Reading a minibinder's interface with TipA

The target is the bacterial transcriptional activator TipA: MTSTHYRIGALAQLAGVTVRALHHYDQVGLLVPSGRSARNYRLYTRDDLLRLQQILLGRELGMSLEDIRAMLDDPGFDHRRALLEQRRQLEARVEDTKRMINAIDAALGQLTTPGDIDMNPENLFDGFDPKPFEAEAKARWGDTTEYAEAARRTKRYDKAAWQQIHAEEAAIVSGLAALASAGTPPESAAARELAERHRLHIDRWYYPCSHTMHTRLAELYTADARFAAHFDKHGEGVATYVVAAIQHNAAQP

The starting design is a 65-residue minibinder: MLTREEREKKERRLLAILLFVLRFFLSDYHRYYDENGGRGAEAFGRRLRRIYFSVFLRLARKFVS

The two are predicted to dock like this:
């Protein structure tokens, strides 16, 4: 059978990659050209193109080059099965992206009727409806223990319960801020005790909050000024201190 | 796109962000409700949903691909 050969520039253009990327793949042994021209230029076959396709799909799906090589060089590797699985993963990514775009479009739709926009700020935001997002969240996470418990618990709380929730949180936050101000190490028993009270506060009133969950939540306090200010109004760096205390508490249970 | 393990990690991160934002939304809403005797709470709640939905999207984009 006569094989079609591609020069590196033609392959790069066909695959939508840089020549530098193809040089790198050759250099690390991931995609080695099957041949060379009389002038020692790289020549790639159709089989090399199929292998490059798998490399690009693996990269798009978040695999390291080492993991991609291990997959492709596995004696049990089957191109058809790999493509079917990659297709399934890409379909899931498309659906995730569609959901995010739909949420954005819903928000924009509430704001994109210029003749209907009331210049009163309160009325400007009345048209925004997050219900499509809420329905998606319920459909996606409604069966999780944490979401179900948050919905069930908070639906029942009266005024007295909310006052207790707020007072309890304020005491915990004030205590953590005082330790931070005093220079108490966040790994100290006092800081860890308050971090544990913070975890149990969430666990009691909102949703099951393991140490794993608590550390995941903690990283969000410093990701947006709205949440950092919850602590930082008591002093610069308090939010960072609290995150450290939570992490140290989780490392010792 | 994503391996099964990476998809599950993404889902857990999104859930954590949602629960985080929800706790602050509920806390802010009920503080306002209590301070104002329930007056204007429905309009305030709609405004808060818009704000916290925007925050959720920003955090999801930052911490989840």
């Amino acid at each position: 059978m006569t094989s079609t050969h591609y020069r590196i520039g033609a392959l790069a253009q066909l695959a939508g990659v840089t020549v530098r990327a193809l040089h790198h793949y050759d250099q690390v042994g991931l995609l080695v050209p099957s041949g060379r021209s009389a002038r020692n230029y790289r020549l790639y076959t159709r089989d090399d193109l199929l292998r490059l396709q798998q490399i690009l799909l693996g990269r798009e799906l978040g695999m390291s080059l080492e993991d991609i090589r291990a997959m492709l060089d596995d004696p049990g590797f089957d191109h058809r099965r790999a493509l079917l699985e990659q297709r399934r993963q890409l379909e899931a990514r498309v659906e995730d992206t569609k959901r995010m775009i739909n949420a954005i479009d819903a928000a924009l739709g509430q704001l994109t009727t210029p003749g209907d926009i009331d210049m009163n700020p309160e009325n400007l935001f009345d048209g925004f409806d997050p219900k499509p997002f809420e329905a998606e969240a319920k459909a996606r996470w409604g069966d999780t223990t944490e979401y179900a418990e948050a919905a069930r618990r908070t639906k029942r709380y009266d005024k007295a319960a909310w006052q207790q929730i707020h007072a309890e949180e304020a005491a915990i936050v004030s205590g953590l801020a005082a330790l931070a101000s005093a220079g108490t190490p966040p790994e100290s028993a006092a800081a860890r005790e308050l971090a544990e009270r913070h975890r149990l506060h969430i666990d009691r009133w909102y949703y099951p909050c393991s140490h794993t969950m608590h550390t995941r939540l903690a990283e969000l306090y410093t990701a947006d000024a709205r949440f950092a200010a919850h602590f930082d109004k008591h002093g610069e760096g308090v939010a960072t201190y609290v995150v450290a205390a939570i992490q140290h508490n989780a490392a010792q249970p | 796109m994503l391996t099964r393990e990476e998809r599950e990690k993404k889902e857990r991160r999104l859930l954590a962000i949602l629960l985080f934002v929800l706790r602050f939304f509920l806390s802010d809403y009920h503080r306002y409700y209590d301070e104002n005797g329930g007056r204007g709470a429905e309009a305030f709640g709609r405004r808060l949903r818009r704000i916290y939905f925007s925050v959720f999207l920003r955090l999801a984009r930052k911490f989840v691909s």

The binder sets two helices against a mostly helical site. TipA offers aromatic side chains there, including Phe133, Trp141, Trp162, Tyr221 and Phe227, alongside charged ones such as Glu169 and Arg226. Each step makes one or two binder replacements in the current lead, the best design so far. Every structure here, like every gain, loss or tie, is a computational estimate rather than a measurement.

Step 1. Problem: Make a call on T3R with F20A: keep, cut or indifferent? Solution: Cut; predicted binding is far worse. Binder Phe20, in the first helix, rests against target Leu217, Leu220, Tyr221 and Phe227, while the binder's loop residue Thr3 only grazes target Gln89. Removing the ring with nothing nearby to compensate may be the cost, but the variant cannot be placed reliably, and neither replacement is tested alone.

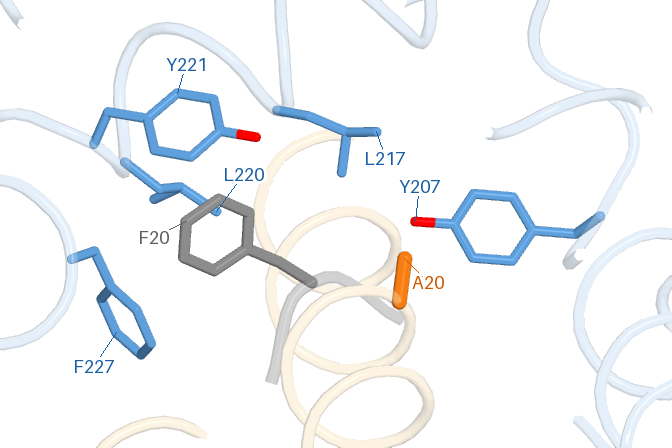
F20A overlaid on the earlier pose, with the old side chain gray, the new one orange and target residues, including Leu217, Tyr221 and Phe227, blue. Throughout, dashed lines are the polar contacts of just the one model drawn; only those that persist from model to model count as bonds in the text.

Step 2. Problem: Is E11D with F20K likely to strengthen binding? Solution: No, it is predicted to weaken it greatly. Binder Glu11 makes a salt bridge to target Arg140 and a hydrogen bond to target Trp141. The shorter aspartate might not reach them, and lysine at position 20 brings a charge into hydrophobic surroundings. With no trustworthy model of this complex, both explanations remain inferences.

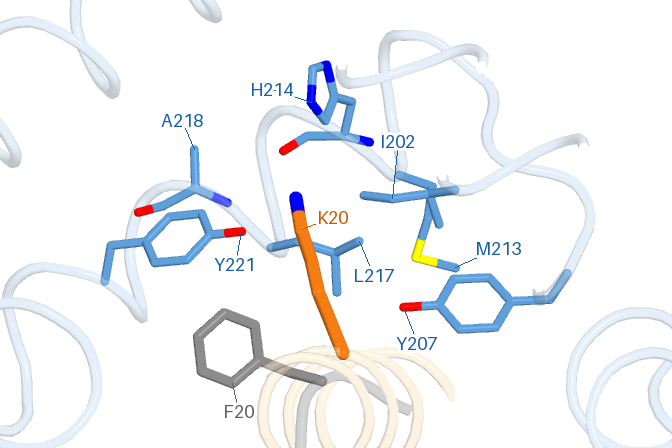
F20K overlaid on the earlier pose, near target Met213, Leu217 and Tyr221.

Step 3. Problem: How will A16L with R23F affect complex formation? Solution: It is predicted to be strongly disfavoured. Binder Arg23 pairs with target Glu169, hydrogen-bonds to Tyr221 and lies against Ile202 and Tyr206, while binder Ala16 brushes the target helix around Leu217. Phenylalanine cannot make those polar links, and two bulky replacements might crowd binder Phe20. The variant's placement is too uncertain to settle the cause.

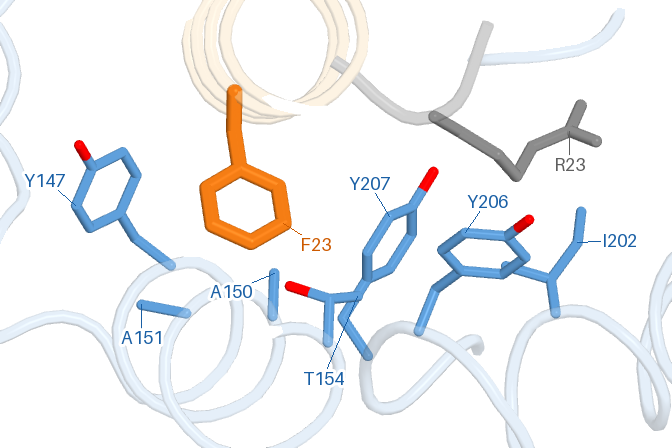
R23F overlaid on the earlier pose, near target Ile202, Tyr206 and Tyr207.

Step 4. Problem: Keep, cut or indifferent on D34Y? Solution: Keep; predicted binding improves, and this becomes the current lead. Binder Asp34 forms a salt bridge with target Lys159. Tyrosine gives up that charge pair but stays against the lysine and also reaches target Asp158 and Trp162. A broad ring appears to suit this patch better than a short acid.

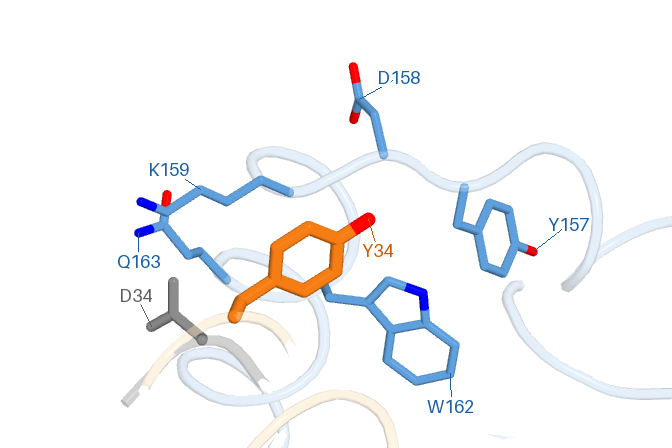
D34Y beside target Asp158, Lys159 and Trp162.

Step 5. Problem: Is H30N with K62R likely to strengthen binding? Solution: No, the prediction is neutral, so the current lead stays. Binder position 30 touches target Trp162 as either histidine or asparagine. In the binder's second helix, Arg62 turns a glancing contact with target Ala223 into closer packing and a hydrogen bond to its backbone, without evident benefit.

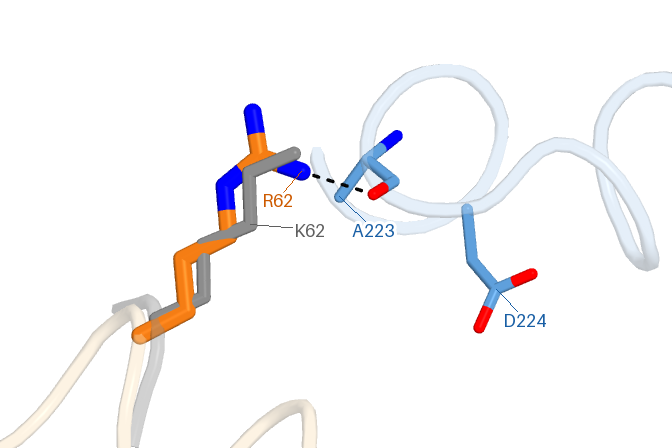
K62R near target Ala223 and Asp224, with the old binder overlaid on the new pose.

Step 6. Problem: What does V55W do to complex formation? Solution: It is predicted to leave it essentially unaffected, and valine stays. Binder Val55 already touches target Phe227, and tryptophan extends that contact to Arg226. Nearby, binder Leu59 trades target Ala223 for Phe227, so the larger ring may rearrange the packing more than improve it.

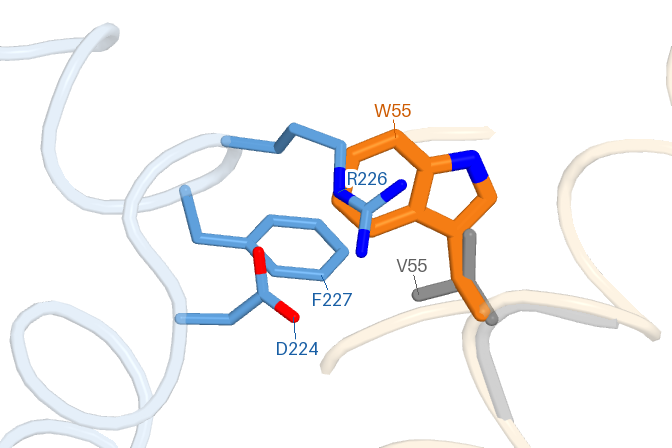
V55W near target Arg226 and Phe227, with the old binder overlaid on the new pose.

Step 7. Problem: What is your call on H30M with R50Y? Solution: Indifferent; computed binding is flat, and neither is kept. Binder Met30 preserves the contact with target Trp162. In the current lead, binder Arg50 pairs with target Asp126 and touches Pro130, whereas tyrosine leans on target Phe128. A salt bridge also appears between binder Arg13 and target Glu219, so gains and losses may cancel.

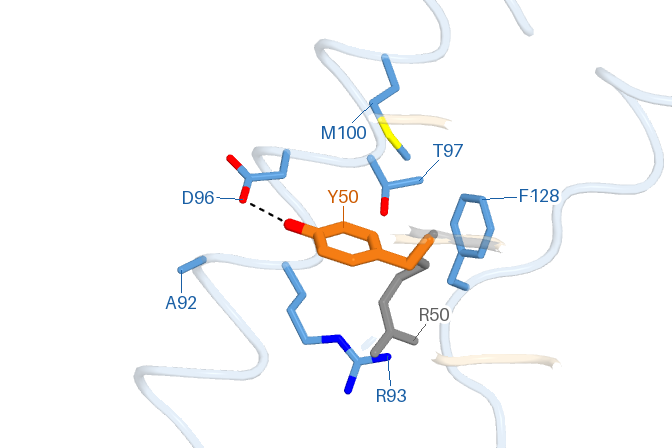
R50Y near target Met100 and Phe128, with the old binder overlaid on the new pose.

Step 8. Problem: Is F20Y with R58K likely to strengthen binding? Solution: No, it is predicted to weaken it, and the pair is dropped. Binder Tyr20 keeps most of the old ring's neighbours but loses target Leu217, and binder Phe24 loses target Tyr221. Binder Lys58 retains the salt bridge to target Asp224 but sits near the target's positive Arg226. An awkward hydroxyl, charge repulsion or both could be responsible.

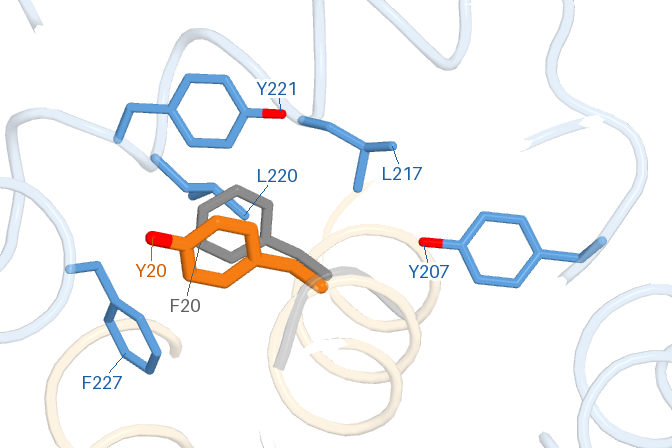
F20Y among target Leu217, Leu220, Tyr221 and Phe227.

Step 9. Problem: How does complex formation respond to F20R with F63A? Solution: It is predicted to be heavily disfavoured, so the current lead stands. Binder Arg20 keeps the ring's neighbours and hydrogen-bonds to the backbone of target Leu217 and Leu220, while binder Ala63 gives up contact with target Leu220 and Ala223. The binder shifts, and its Glu11 loses the salt bridge to target Arg140. Burying a charge and removing a ring plausibly outweigh the new bonds.

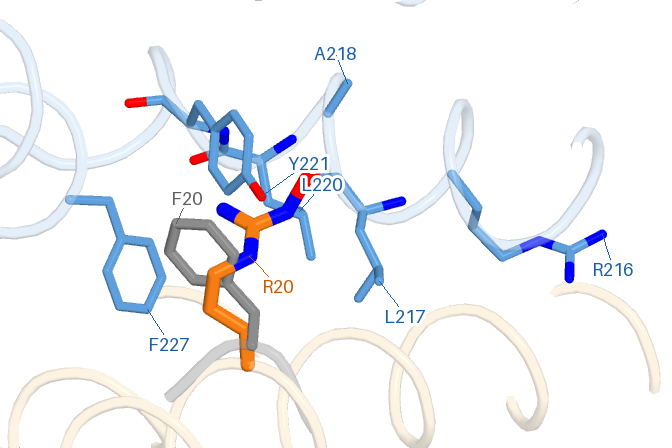
F20R near target Leu217, Leu220 and Tyr221, with the old binder overlaid on the new pose.

Step 10. Problem: L18Y with I51E: keep, cut or indifferent? Solution: Keep; modelled binding improves, and both join the current lead. Binder Tyr18 retains leucine's contacts with target Phe133, Trp141 and Tyr147 and adds Ala137. Binder Ile51 only skims target Arg226, whereas glutamate forms a salt bridge with it. A ring among aromatics and an acid beside a base both make chemical sense, though their contributions cannot be separated.

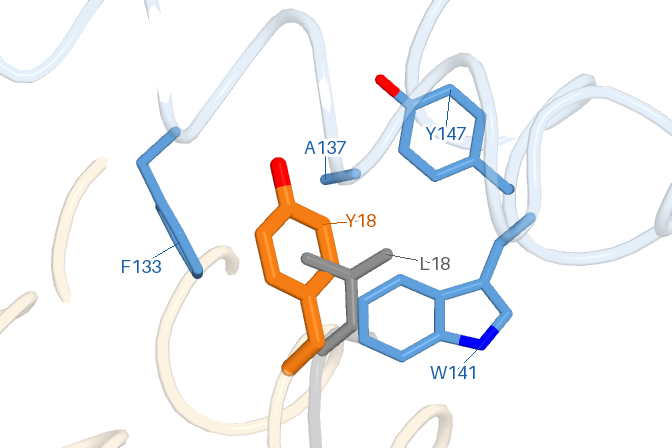
L18Y among target Phe133, Ala137, Trp141 and Tyr147.

Step 11. Problem: Is A16I with F20A likely to strengthen binding? Solution: Yes, stronger binding is predicted, and both are carried forward. Binder Ala16 touches only target Arg216, while isoleucine also reaches Met213 and Leu217. Binder Ala20 keeps just target Phe227, and binder Phe24 gains target Phe231. Isoleucine may take over some of the missing ring's work, which would explain the contrast with step 1, although the two variants also differ elsewhere.

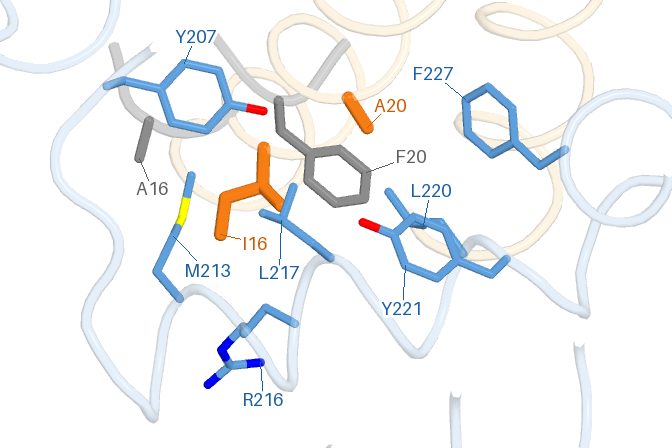
A16I and F20A beside target Met213, Arg216, Leu217 and Phe227.

Step 12. Problem: What do you predict for complex formation with I16V and S54R? Solution: It is computed to be about the same, so neither is adopted. Binder Val16 touches target Met213, Arg216 and Leu217 as isoleucine does, suggesting that the smaller branched side chain suffices. Binder position 54 has no lasting target contact as serine or arginine.

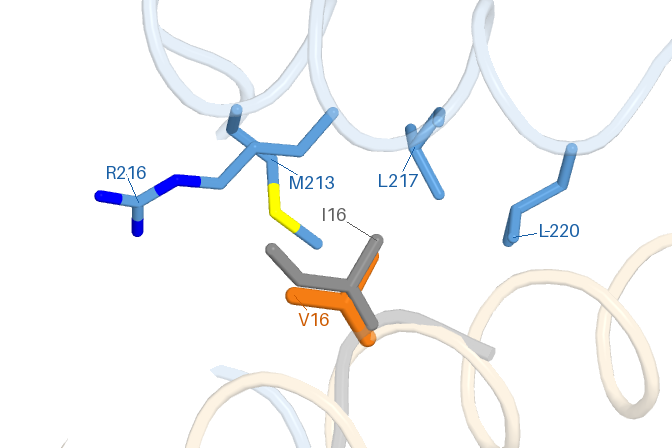
I16V beside target Met213, Arg216 and Leu217.

Step 13. Problem: How would you call L2H with F53L? Solution: Indifferent; predicted binding holds level, and the current lead is unchanged. Neither residue at binder position 2 engages the target consistently. Binder Phe53 touches target Ala107, Phe128 and Phe133, while leucine keeps only Phe133. The contacts do not explain why that loss costs so little.

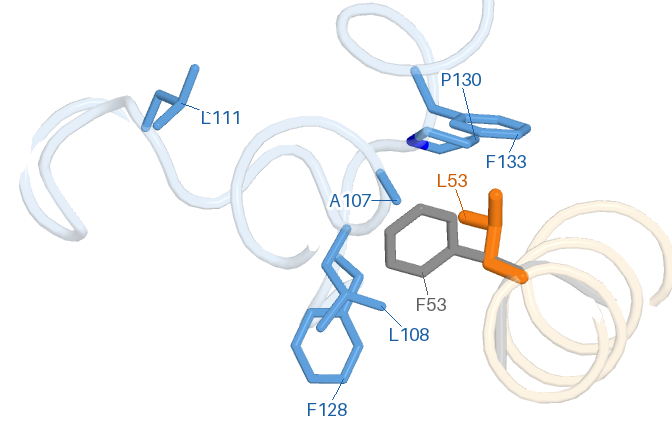
F53L near target Ala107, Phe128 and Phe133.

Step 14. Problem: Is R23K likely to strengthen binding? Solution: No, the expected effect is neutral, and arginine stays. Binder Lys23 keeps the salt bridge to target Glu169 and the packing against Ile202 and Tyr206. It loses the hydrogen bond to target Tyr221, which therefore seems dispensable here.

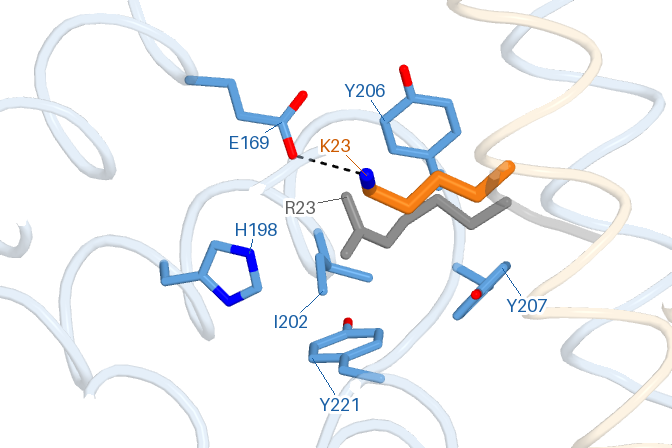
R23K among target Glu169, Ile202, Tyr206 and Tyr221.

Step 15. Problem: What happens to complex formation with I16Q and R23Y? Solution: It is predicted to be largely unaffected, and neither is kept. Binder Tyr23 still lies against target Ile202 and Tyr206 but loses arginine's polar links, and binder Gln16 loses target Leu217. New contacts from binder Arg13 to target Arg216 and Leu220 may compensate. Losing the Glu169 salt bridge is thus unlikely to explain step 3 by itself.

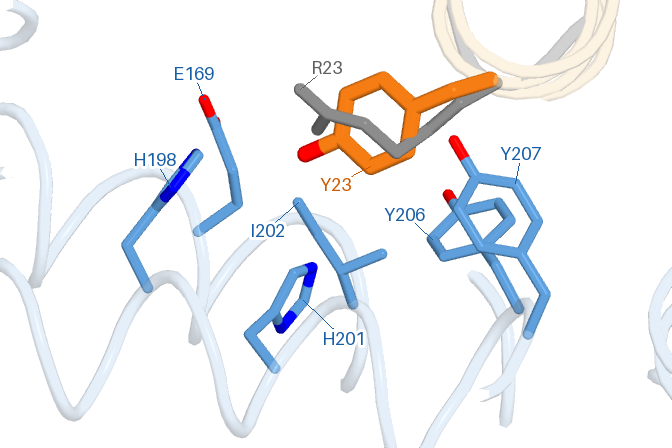
R23Y near target Glu169, Ile202 and Tyr206, with the old binder overlaid on the new pose.

The best design overall comes from step 11. It carries A16I, L18Y, F20A, D34Y and I51E, has a confidently modelled interface and is predicted to bind far better than the start.

Its sequence is: MLTREEREKKERRLLIIYLAVLRFFLSDYHRYYYENGGRGAEAFGRRLRREYFSVFLRLARKFVS

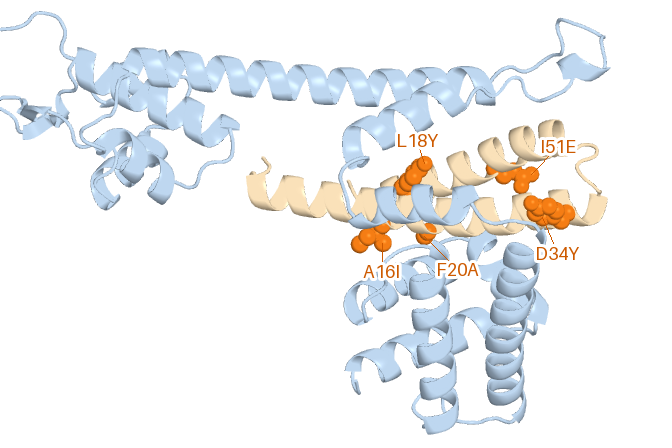
The final complex, with TipA pale blue, the binder pale orange and the side chains that differ from the start as orange spheres.

What does TipA want from a binder? The predictions favour hydrophobic packing from the first helix against target Met213, Leu217 and Phe227, with binder positions 16 and 20 chosen together. Isoleucine or valine at 16 with alanine at 20 does well. With alanine at 16, every variant that replaces Phe20 fares worse, though each carries a second replacement. Lysine and arginine at 20 look especially worth avoiding, as does the combination of Leu16, Phe20 and Phe23.

Elsewhere on the binder, the predictions favour Tyr34 against target Lys159 and Trp162, and Tyr18 beside target Phe133 and Trp141 together with Glu51 facing target Arg226. Binder position 23 seems to need a side chain that reaches target Ile202 and Tyr206: arginine or lysine serves, as does tyrosine alongside binder Gln16. The replacements tried at binder positions 2, 30, 50, 53, 54, 55 and 62 bring no predicted gain, so an added contact is not reason enough to keep one.